# Antibody loops against a DUF3253 domain

The target was a DUF3253 domain-containing protein from Flavobacteriales.

Target sequence: MKNISTTIMKFAESRGLEKTFCPSEVARELFPETWRKEMERVRLEADKLVKAKKIEVVQKGVVQSKLPSQLTGPIRLRISHN

Starting antibody Fv, numbered sequentially along each chain: VH: QVQLQESGPGLVKPSETLSLTCTVSGGSGPIRRYSWGWIRQPPGKGLEWIGSILFNGFPFYNPSLKSRVTISVDTSKNQFSLKMNSMTAADTAVYYCARRDYGLRSKKSGHTTHPYDYWGQGTLVTVSS VL: QSALTQPPSVSGAPGQRVAISCTGSSANIGGGDNVHWYQQLPRTAPKLLIYGNSKRPSGVPDRFSGSQSGTSASLVITGLQPEDEADYFCQSYYRTLFLMVFGTGTKVTVL

Predicted starting complex, target first:
């Protein structure tokens, strides 16, 4: 069973309070052969965690108010500070 | 200086639910950098990880126990708790709460373990008919 | 459930060197996950002894050292002291199961 939310939170925990990680790291971990196809699914799961205030999404070093699935271009995730 | 203290009943009847609380005191620094875990040790045996919870309330569970375990945190009381349903004699053990520091870095892509750097004294839970 | 394999016991006289192996697999230690070691004195809680394969927390003497190679890790105690008589557990992470896994434990006896 693939568990995207749990994997996102494990990456967040291992990176600590300040460091970010790319959603593609989660996709590659869970779906190594098809990770590009799974990227939108990973962003949709990340949306749930952002809404629940477990993580935050960062783009160009700035925390974003839009959800991961609503942003275009490269994004990064990290554990929520608040 | 940080102290963790387990509390709860020492005796549980078979099929009933175990409920334990860990109270955290005496620490310094940002509480958000820690993850809080439950580990058990049957008498004379080794250690088994039950699960953990981040300060923000996200839990992680041992897959073999996940169906009957719930871990939660009450930040207003500096407490986190364990509930384990359907207790049997095989669940008789000393139950420890422990703190895990995020400070360890890994050069490997992916995620890594952090060590449990402070442990409570443990509380014996006996499941008796 | 999975466990990392350790010898059940090792022994040595005061001043001697003892080594404790911790054997895993490609799914845990061999996957590059760190190994941590805990000391459990009789009737006490475990205490962190070595973390990140080889690092010592403040207060742990330099006669304790750790290493990792391949799918295994090792804890070495040099200059063995009577107070080192305890149980020792390694710990790593089984990534595919999201599982923190402990070793089977090794009792160190000081002769």
């Amino acid at each position: 069973m693939k568990n995207i939310s749990t994997t996102i939170m494990k990456f967040a925990e291992s990176r600590g309070l300040e460091k970010t990680f790319c959603p593609s790291e989660v996709a590659r971990e869970l779906f190594p052969e098809t990770w590009r196809k799974e990227m939108e699914r990973v962003r949709l799961e990340a949306d749930k965690l952002v809404k629940a205030k477990k993580i935050e999404v960062v783009q160009k070093g700035v925390v974003q108010s839009k959800l991961p699935s609503q942003l275009t271009g490269p994004i990064r995730l990290r554990i929520s500070h608040n | 200086q940080v102290q963790l203290q387990e509390s709860g009943p020492g005796l549980v009847k078979p099929s009933e639910t175990l409920s334990l609380t860990c109270t955290v005191s005496g620490g310094s620094g940002p509480i958000r950098r820690y993850s809080w875990g439950w580990i058990r040790q049957p008498p004379g045996k080794g250690l088994e990880w039950i699960g953990s919870i981040l300060f923000n309330g996200f839990p992680f569970y041992n897959p073999s126990l996940k169906s009957r375990v719930t871990i939660s945190v009450d930040t207003s009381k500096n407490q986190f708790s364990l509930k384990m349903n359907s207790m049997t004699a095989a669940d008789t053990a000393v139950y420890y709460c422990a703190r895990r520091d995020y400070g360890l870095r890994s050069k490997k892509s992916g995620h890594t373990t952090h060590p449990y750097d402070y442990w409570g004294q443990g509380t014996l839970v006996t499941v008796s008919s | 459930q999975s466990a990392l394999t350790q010898p059940p016991s090792v022994s040595g006289a005061p001043g001697q060197r003892v080594a404790i192996s911790c054997t895993g697999s490609s799914a845990n230690i061999g996957g590059g996950d760190n190994v941590h070691w805990y000391q459990q004195l009789p009737r006490t809680a475990p205490k962190l002894l070595i973390y990140g394969n080889s690092k010592r927390p403040s207060g742990v003497p330099d006669r304790f050292s750790g290493s990792q190679s391949g799918t295994s890790a090792s804890l070495v105690i040099t200059g063995l002291q009577p107070e080192d008589e305890a149980d020792y557990f390694c710990q790593s992470y089984y990534r595919t199961l999201f599982l923190m896994v402990f070793g089977t434990g090794t009792k160190v006896t000081v002769l």

All structures and outcomes here are computed predictions, untested by experiment.

## CDR-H2 and the target's first helix

The first trial paired heavy-chain F58T with heavy-chain R105Y, and the predicted binding call was a large loss. F58, in CDR-H2, had rested against target T6, M9 and L49, while R105, in CDR-H3, only grazed target K19. The variant could not be placed reliably on the target. A small, polar threonine would cover that largely hydrophobic patch poorly, though either change could have been responsible.

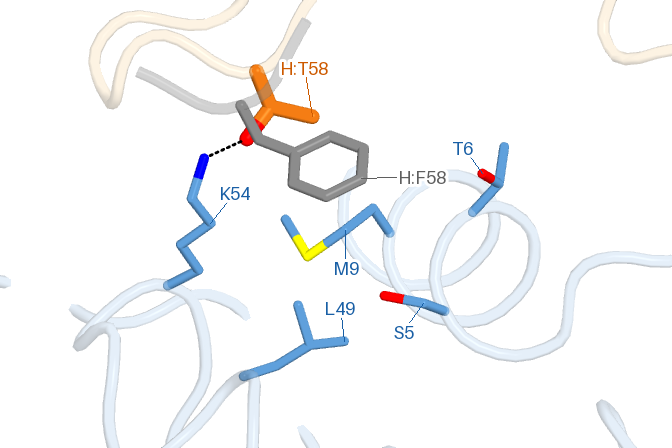
Heavy-chain F58T near target T6, M9 and L49, with the old side chain gray, the new one orange and target residues blue. These views use one predicted model apiece and draw its polar contacts as dashes; the description keeps to bonds found in a majority of the models.

With heavy-chain F60M and light-chain R95S, the binder was expected to bind far less readily. F60 had lain across target T6, M9 and K10, and R95, in CDR-L3, had formed a salt bridge with target E29. No dependable pose emerged, perhaps because a flat ring and a charge pair were given up together.

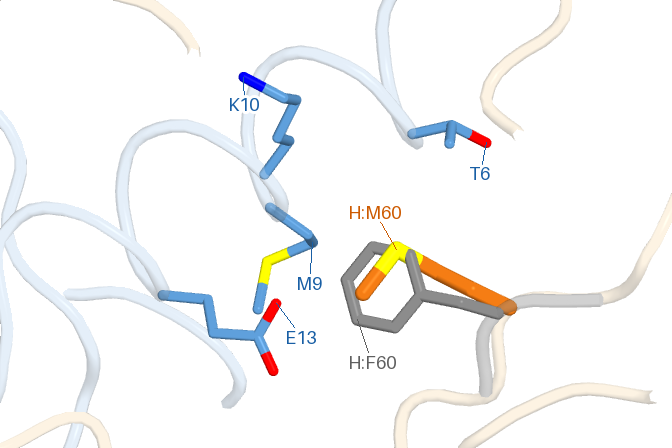
Heavy-chain F60M beside target T6, M9, K10 and E13.

With heavy-chain F60I and R100G applied, binding was presumably much reduced. R100, in CDR-H3, had made a salt bridge with target E13 while sitting near the like-charged target K10. Glycine would remove both the attraction and the repulsion, and branched isoleucine is a poor copy of a ring. The binder's placement became uncertain.

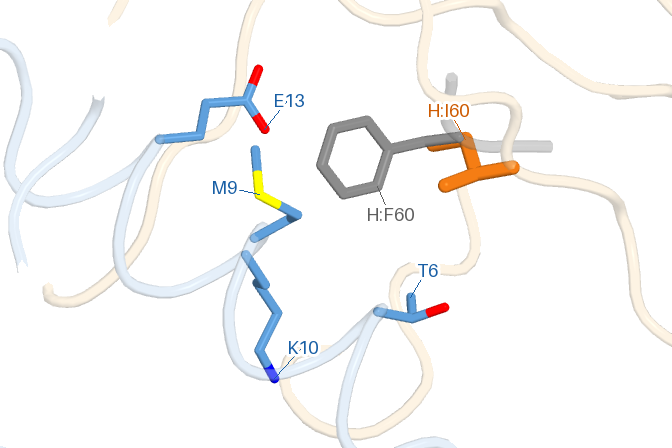
Heavy-chain F60I with target T6, M9, K10 and E13.

## Around target E13

The predicted summary for heavy-chain L54K and R100K was a major setback. L54, in CDR-H2, had packed against target E13, the partner of R100. Two lysines might seem to suit a glutamate, but lysine lacks arginine's broad hydrogen-bonding head and is costly to bury. With no trustworthy pose, that explanation remained a guess.

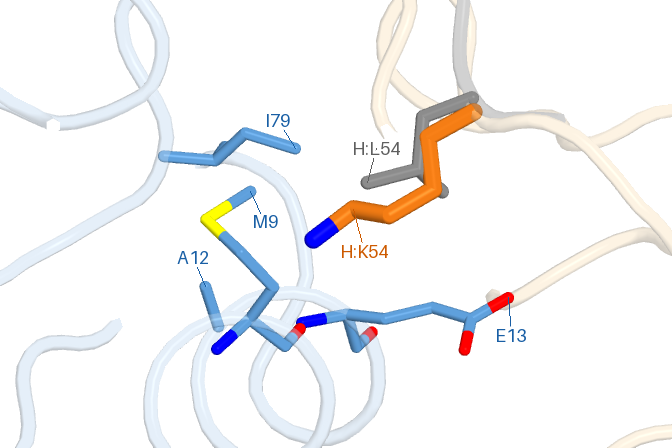
Heavy-chain L54K, laid onto the earlier pose, near target M9, A12 and E13.

For heavy-chain S35L and F58L, computed binding went sharply down. S35, in CDR-H1, had donated a hydrogen bond to target E13, which leucine's side chain cannot do. Leucine at 58 kept the hydrophobic character but gave up the ring. Again the binder found no convincing position.

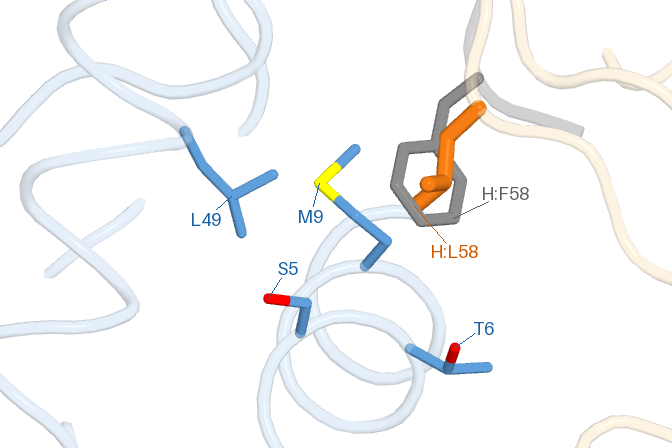
Heavy-chain F58L, laid onto the earlier pose, facing target T6, M9 and L49.

## CDR-H3 and its neighbouring loops

Heavy-chain R105L and H114R came next, and the predicted call was better. Neither new residue touched the target consistently, and the faint contact between position 105 and target K19 disappeared. Elsewhere in CDR-H3, G103 and L104 gained backbone-to-backbone hydrogen bonds with target E13 and S14, respectively. L104 also settled against S14, while Y102 left target G16.

The changes probably acted indirectly, letting the loop lie along the end of the target's helix, although their separate roles were unresolved. This variant became the parent sequence.

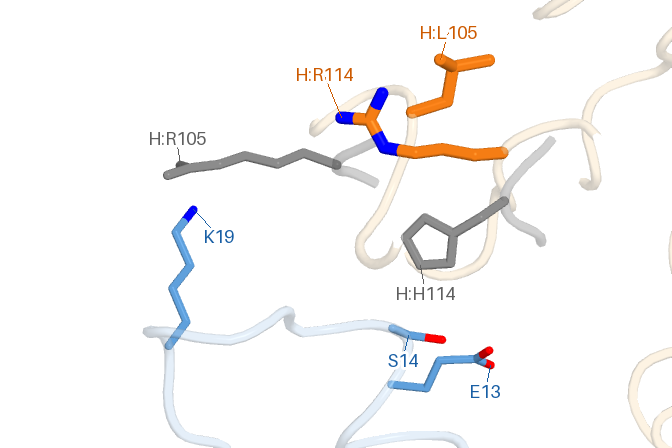
Heavy-chain R105L and H114R, shown with target E13, S14 and K19.

The modelled binding call for heavy-chain R33M and F60D was a heavy loss. R33, in CDR-H1, had leaned on target L17, a role methionine could plausibly fill. Aspartate at 60 was the likelier problem, putting a short, charged group where a ring had covered target T6, M9 and K10. No reliable pose was available to confirm this.

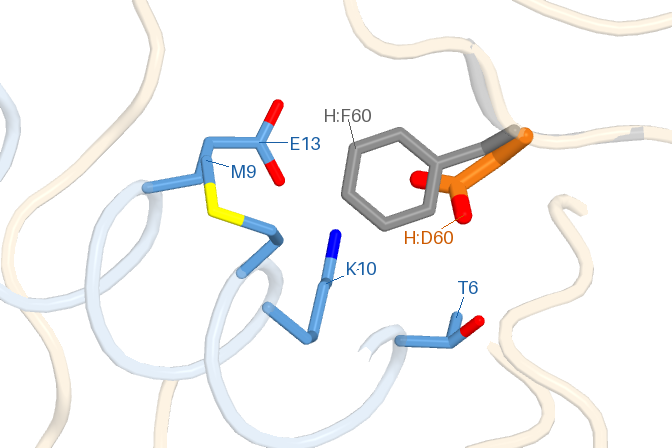
Heavy-chain F60D, laid onto the earlier pose, near target T6, M9, K10 and E13.

Carrying heavy-chain F60Y and G103S, the binder was predicted to bind much less readily, and its pose was unresolved. Both changes looked modest, but tyrosine's hydroxyl needs room and a polar partner. G103 had bonded through its backbone to target E13, possibly using a conformation that serine adopts less easily.

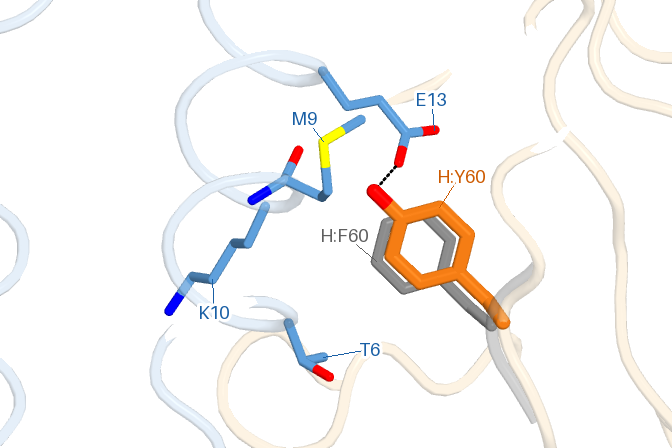
Heavy-chain F60Y against target T6, M9, K10 and E13.

## CDR-H2 and the flanking CDR3 loops

With heavy-chain N56T and light-chain Y93W in place, expected binding was greatly reduced. N56 had packed on target K54 and hydrogen-bonded to it through both backbone and side chain. Threonine kept only the backbone bond and packed on target I79 instead, suggesting that the amide's reach mattered. In the light chain, Y93 had rested on target K10, whereas W93 merely brushed target S14, and F98 lost contact with target T7.

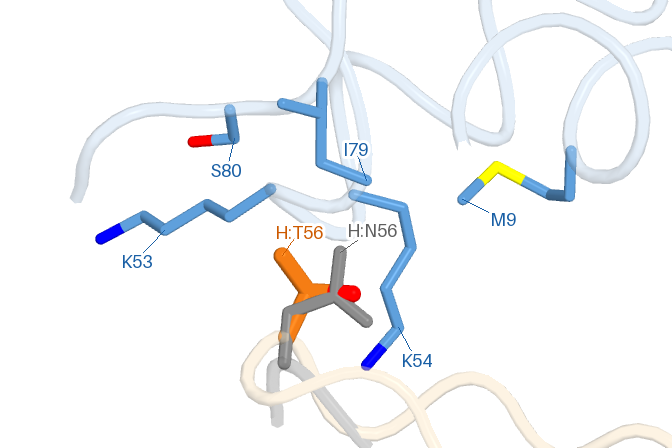
Heavy-chain N56T among target K53, K54, I79 and S80.

Heavy-chain L54F with light-chain R95Y amounted to a severe predicted setback. F54 kept the contact with target E13 and reached target I79, while heavy-chain Y102 moved off I79 and onto target G16. Y95 packed on target K10 and E29, replacing the salt bridge to E29 with a hydrogen bond. The added packing may not have repaid the lost charge pair, or the larger ring at 54 may have crowded its neighbour.

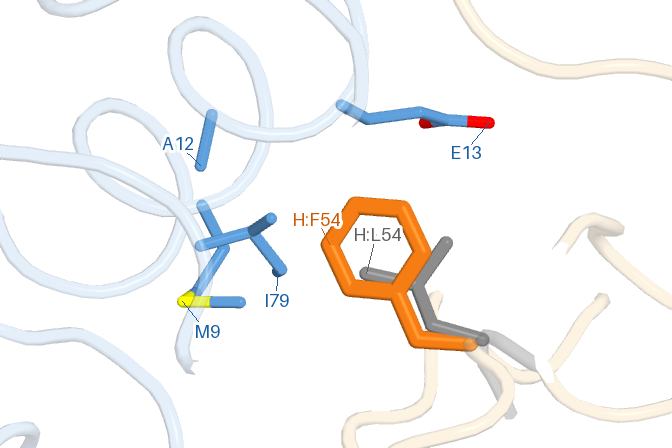
Heavy-chain L54F near target M9, A12, E13 and I79.

For heavy-chain N56G and F58V, modelled binding fell steeply. Glycine had no amide to offer the backbone of target K54, and valine was probably too short to span target M9 and L49 as the ring had. The variant had no credible pose.

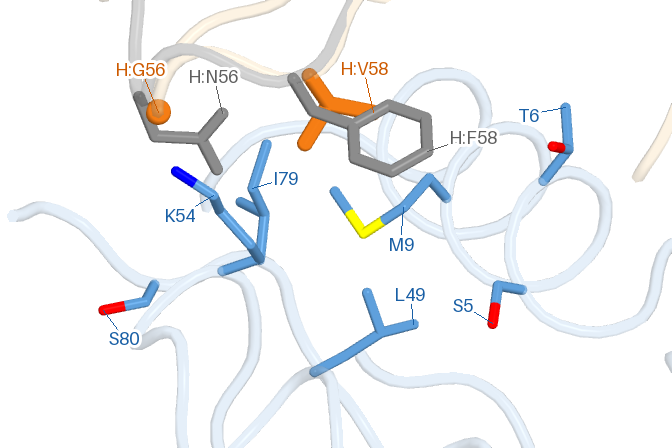
Heavy-chain F58V and N56G, laid onto the earlier pose, with target T6, M9, L49 and K54.

The computed call on heavy-chain F60W and L104Q was far worse. Tryptophan touched target M9 and E13 but no longer T6 or K10, so the bigger ring apparently sat differently on the helix. Q104 kept the backbone bond to target S14 but lost leucine's packing there. Heavy-chain Y102 picked up target G16.

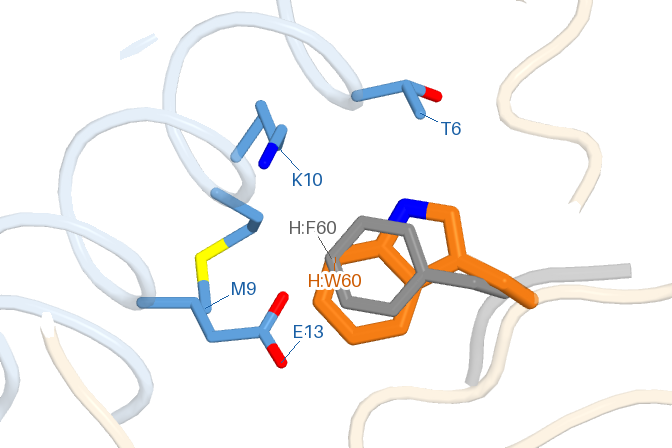
Heavy-chain F60W alongside target T6, M9, K10 and E13.

## CDR-H3 at the end of the helix

For heavy-chain L104F and G110D, the predicted binding call was a loss. F104 no longer held the target, giving up both the packing and the backbone bond at S14. D110, where glycine had made no lasting contact, gained a backbone hydrogen bond to target S14 and a salt bridge with target R15. The loop seemed to have traded one attachment for a less useful one.

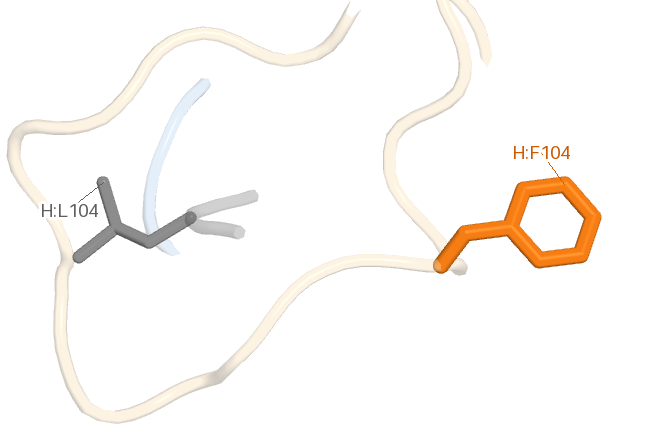
Heavy-chain L104F, with the old binder laid onto the new pose and no target residue close enough to draw.

Given heavy-chain Y102F and light-chain G31A, the binder was expected to bind more readily. F102 retained tyrosine's contacts with target E13, L17 and I79 and added target G16. Dropping the hydroxyl may have suited this mostly nonpolar spot. However, light-chain position 31, in CDR-L1, could have contributed indirectly despite having no steady contact before or after. Both changes entered the parent sequence.

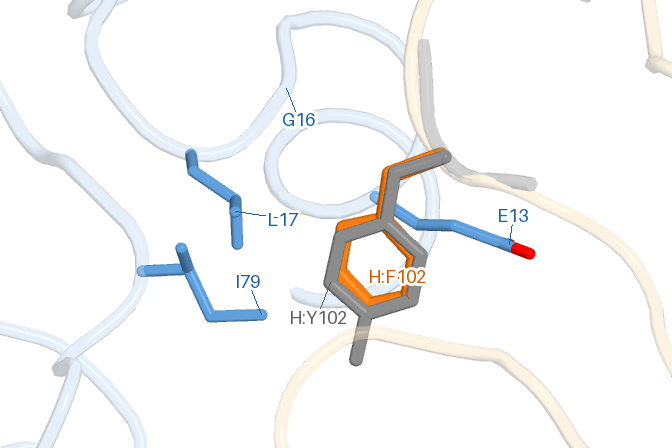
Heavy-chain Y102F among target E13, G16, L17 and I79.

## CDR-H1 and the target's K54 side

With heavy-chain R33G and F58Y applied, binding was presumably enhanced. Y58 kept target M9 and L49 and exchanged target T6 for K54. Unlike threonine, leucine or valine, tyrosine preserved the ring, and its polar tip may have been comfortable near the lysine. G33 only skimmed target L17, so arginine's packing there appeared dispensable. The credit could not be divided, and both changes were carried into the parent sequence.

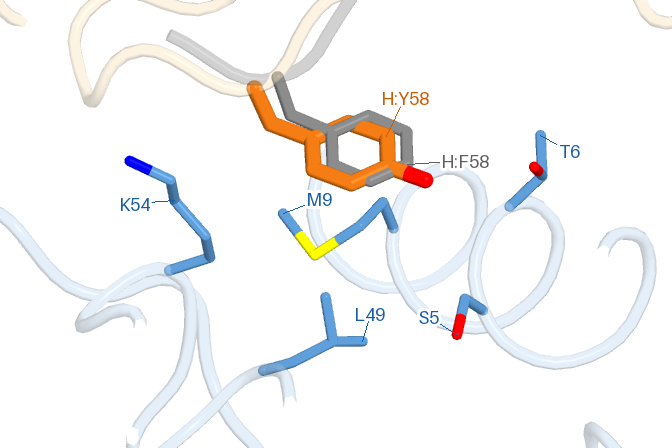
Heavy-chain F58Y near target T6, M9, L49 and K54.

For heavy-chain R32E and light-chain Y93N, predicted binding went down. R32, in CDR-H1, had hydrogen-bonded to the backbone of target H81, and glutamate bonded to that histidine differently. N93 lost tyrosine's packing on target K10. Light-chain R95 gained a backbone hydrogen bond to K10, and heavy-chain R100 was no longer close to that like charge, yet these apparent benefits did not compensate. As with Y93W, uncovering the lysine's hydrocarbon stem may have been costly.

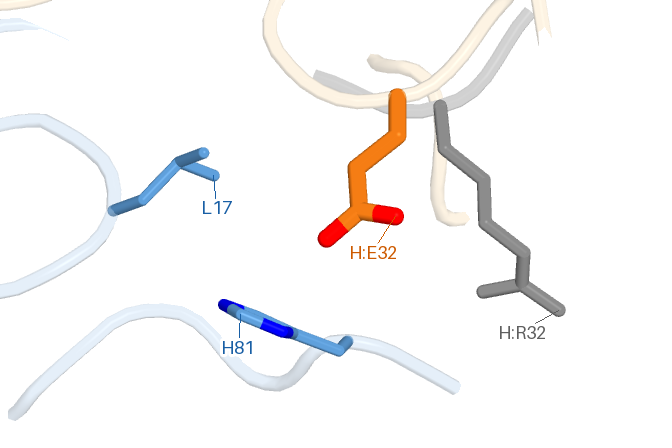
Heavy-chain R32E beside target L17 and H81.

## The whole interface

The best design carried heavy-chain R33G, F58Y, Y102F, R105L and H114R, plus light-chain G31A. It was predicted to bind far better than the starting antibody, with a confidently modelled interface.

Final sequence: VH: QVQLQESGPGLVKPSETLSLTCTVSGGSGPIRGYSWGWIRQPPGKGLEWIGSILFNGYPFYNPSLKSRVTISVDTSKNQFSLKMNSMTAADTAVYYCARRDFGLLSKKSGHTTRPYDYWGQGTLVTVSS VL: QSALTQPPSVSGAPGQRVAISCTGSSANIGAGDNVHWYQQLPRTAPKLLIYGNSKRPSGVPDRFSGSQSGTSASLVITGLQPEDEADYFCQSYYRTLFLMVFGTGTKVTVL

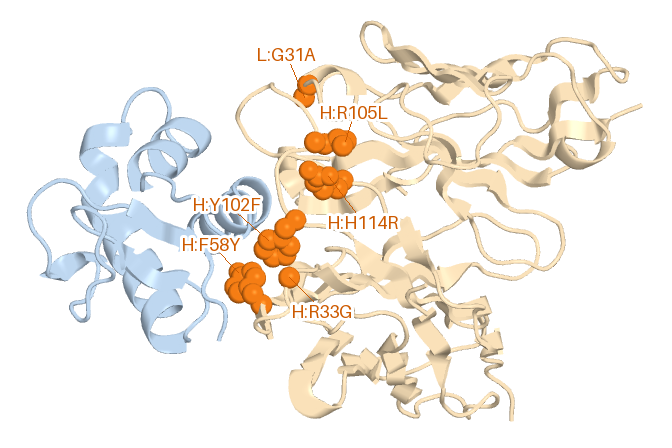
The final complex, with the target pale blue, the binder pale orange and side chains that differ from the start as orange spheres.

Since every trial paired two changes, the preferences at individual positions are inferences. The predictions favored aromatic cover along the target's first helix: heavy-chain F60 over T6, M9 and K10, a ring at heavy-chain 58 over M9 and L49, and light-chain Y93 and F98 around K10. Near target L17 and I79, they favored phenylalanine at heavy-chain 102, alongside the unchanged heavy-chain F55.

The favored polar anchors were arginines at heavy-chain 100 and light-chain 95 for target E13 and E29, and asparagine at heavy-chain 56 for the backbone of target K54 and S80. Heavy-chain L54 packed on E13, while G103 and L104 brought the CDR-H3 backbone against E13 and S14.

The predictions argued against nonaromatic residues at heavy-chain 58, every tested replacement of heavy-chain F60 or light-chain Y93, and giving up those salt bridges or backbone bonds for new contacts elsewhere. They favored small adjustments to rings already in place, together with changes at the edges of the interface that left these anchors intact.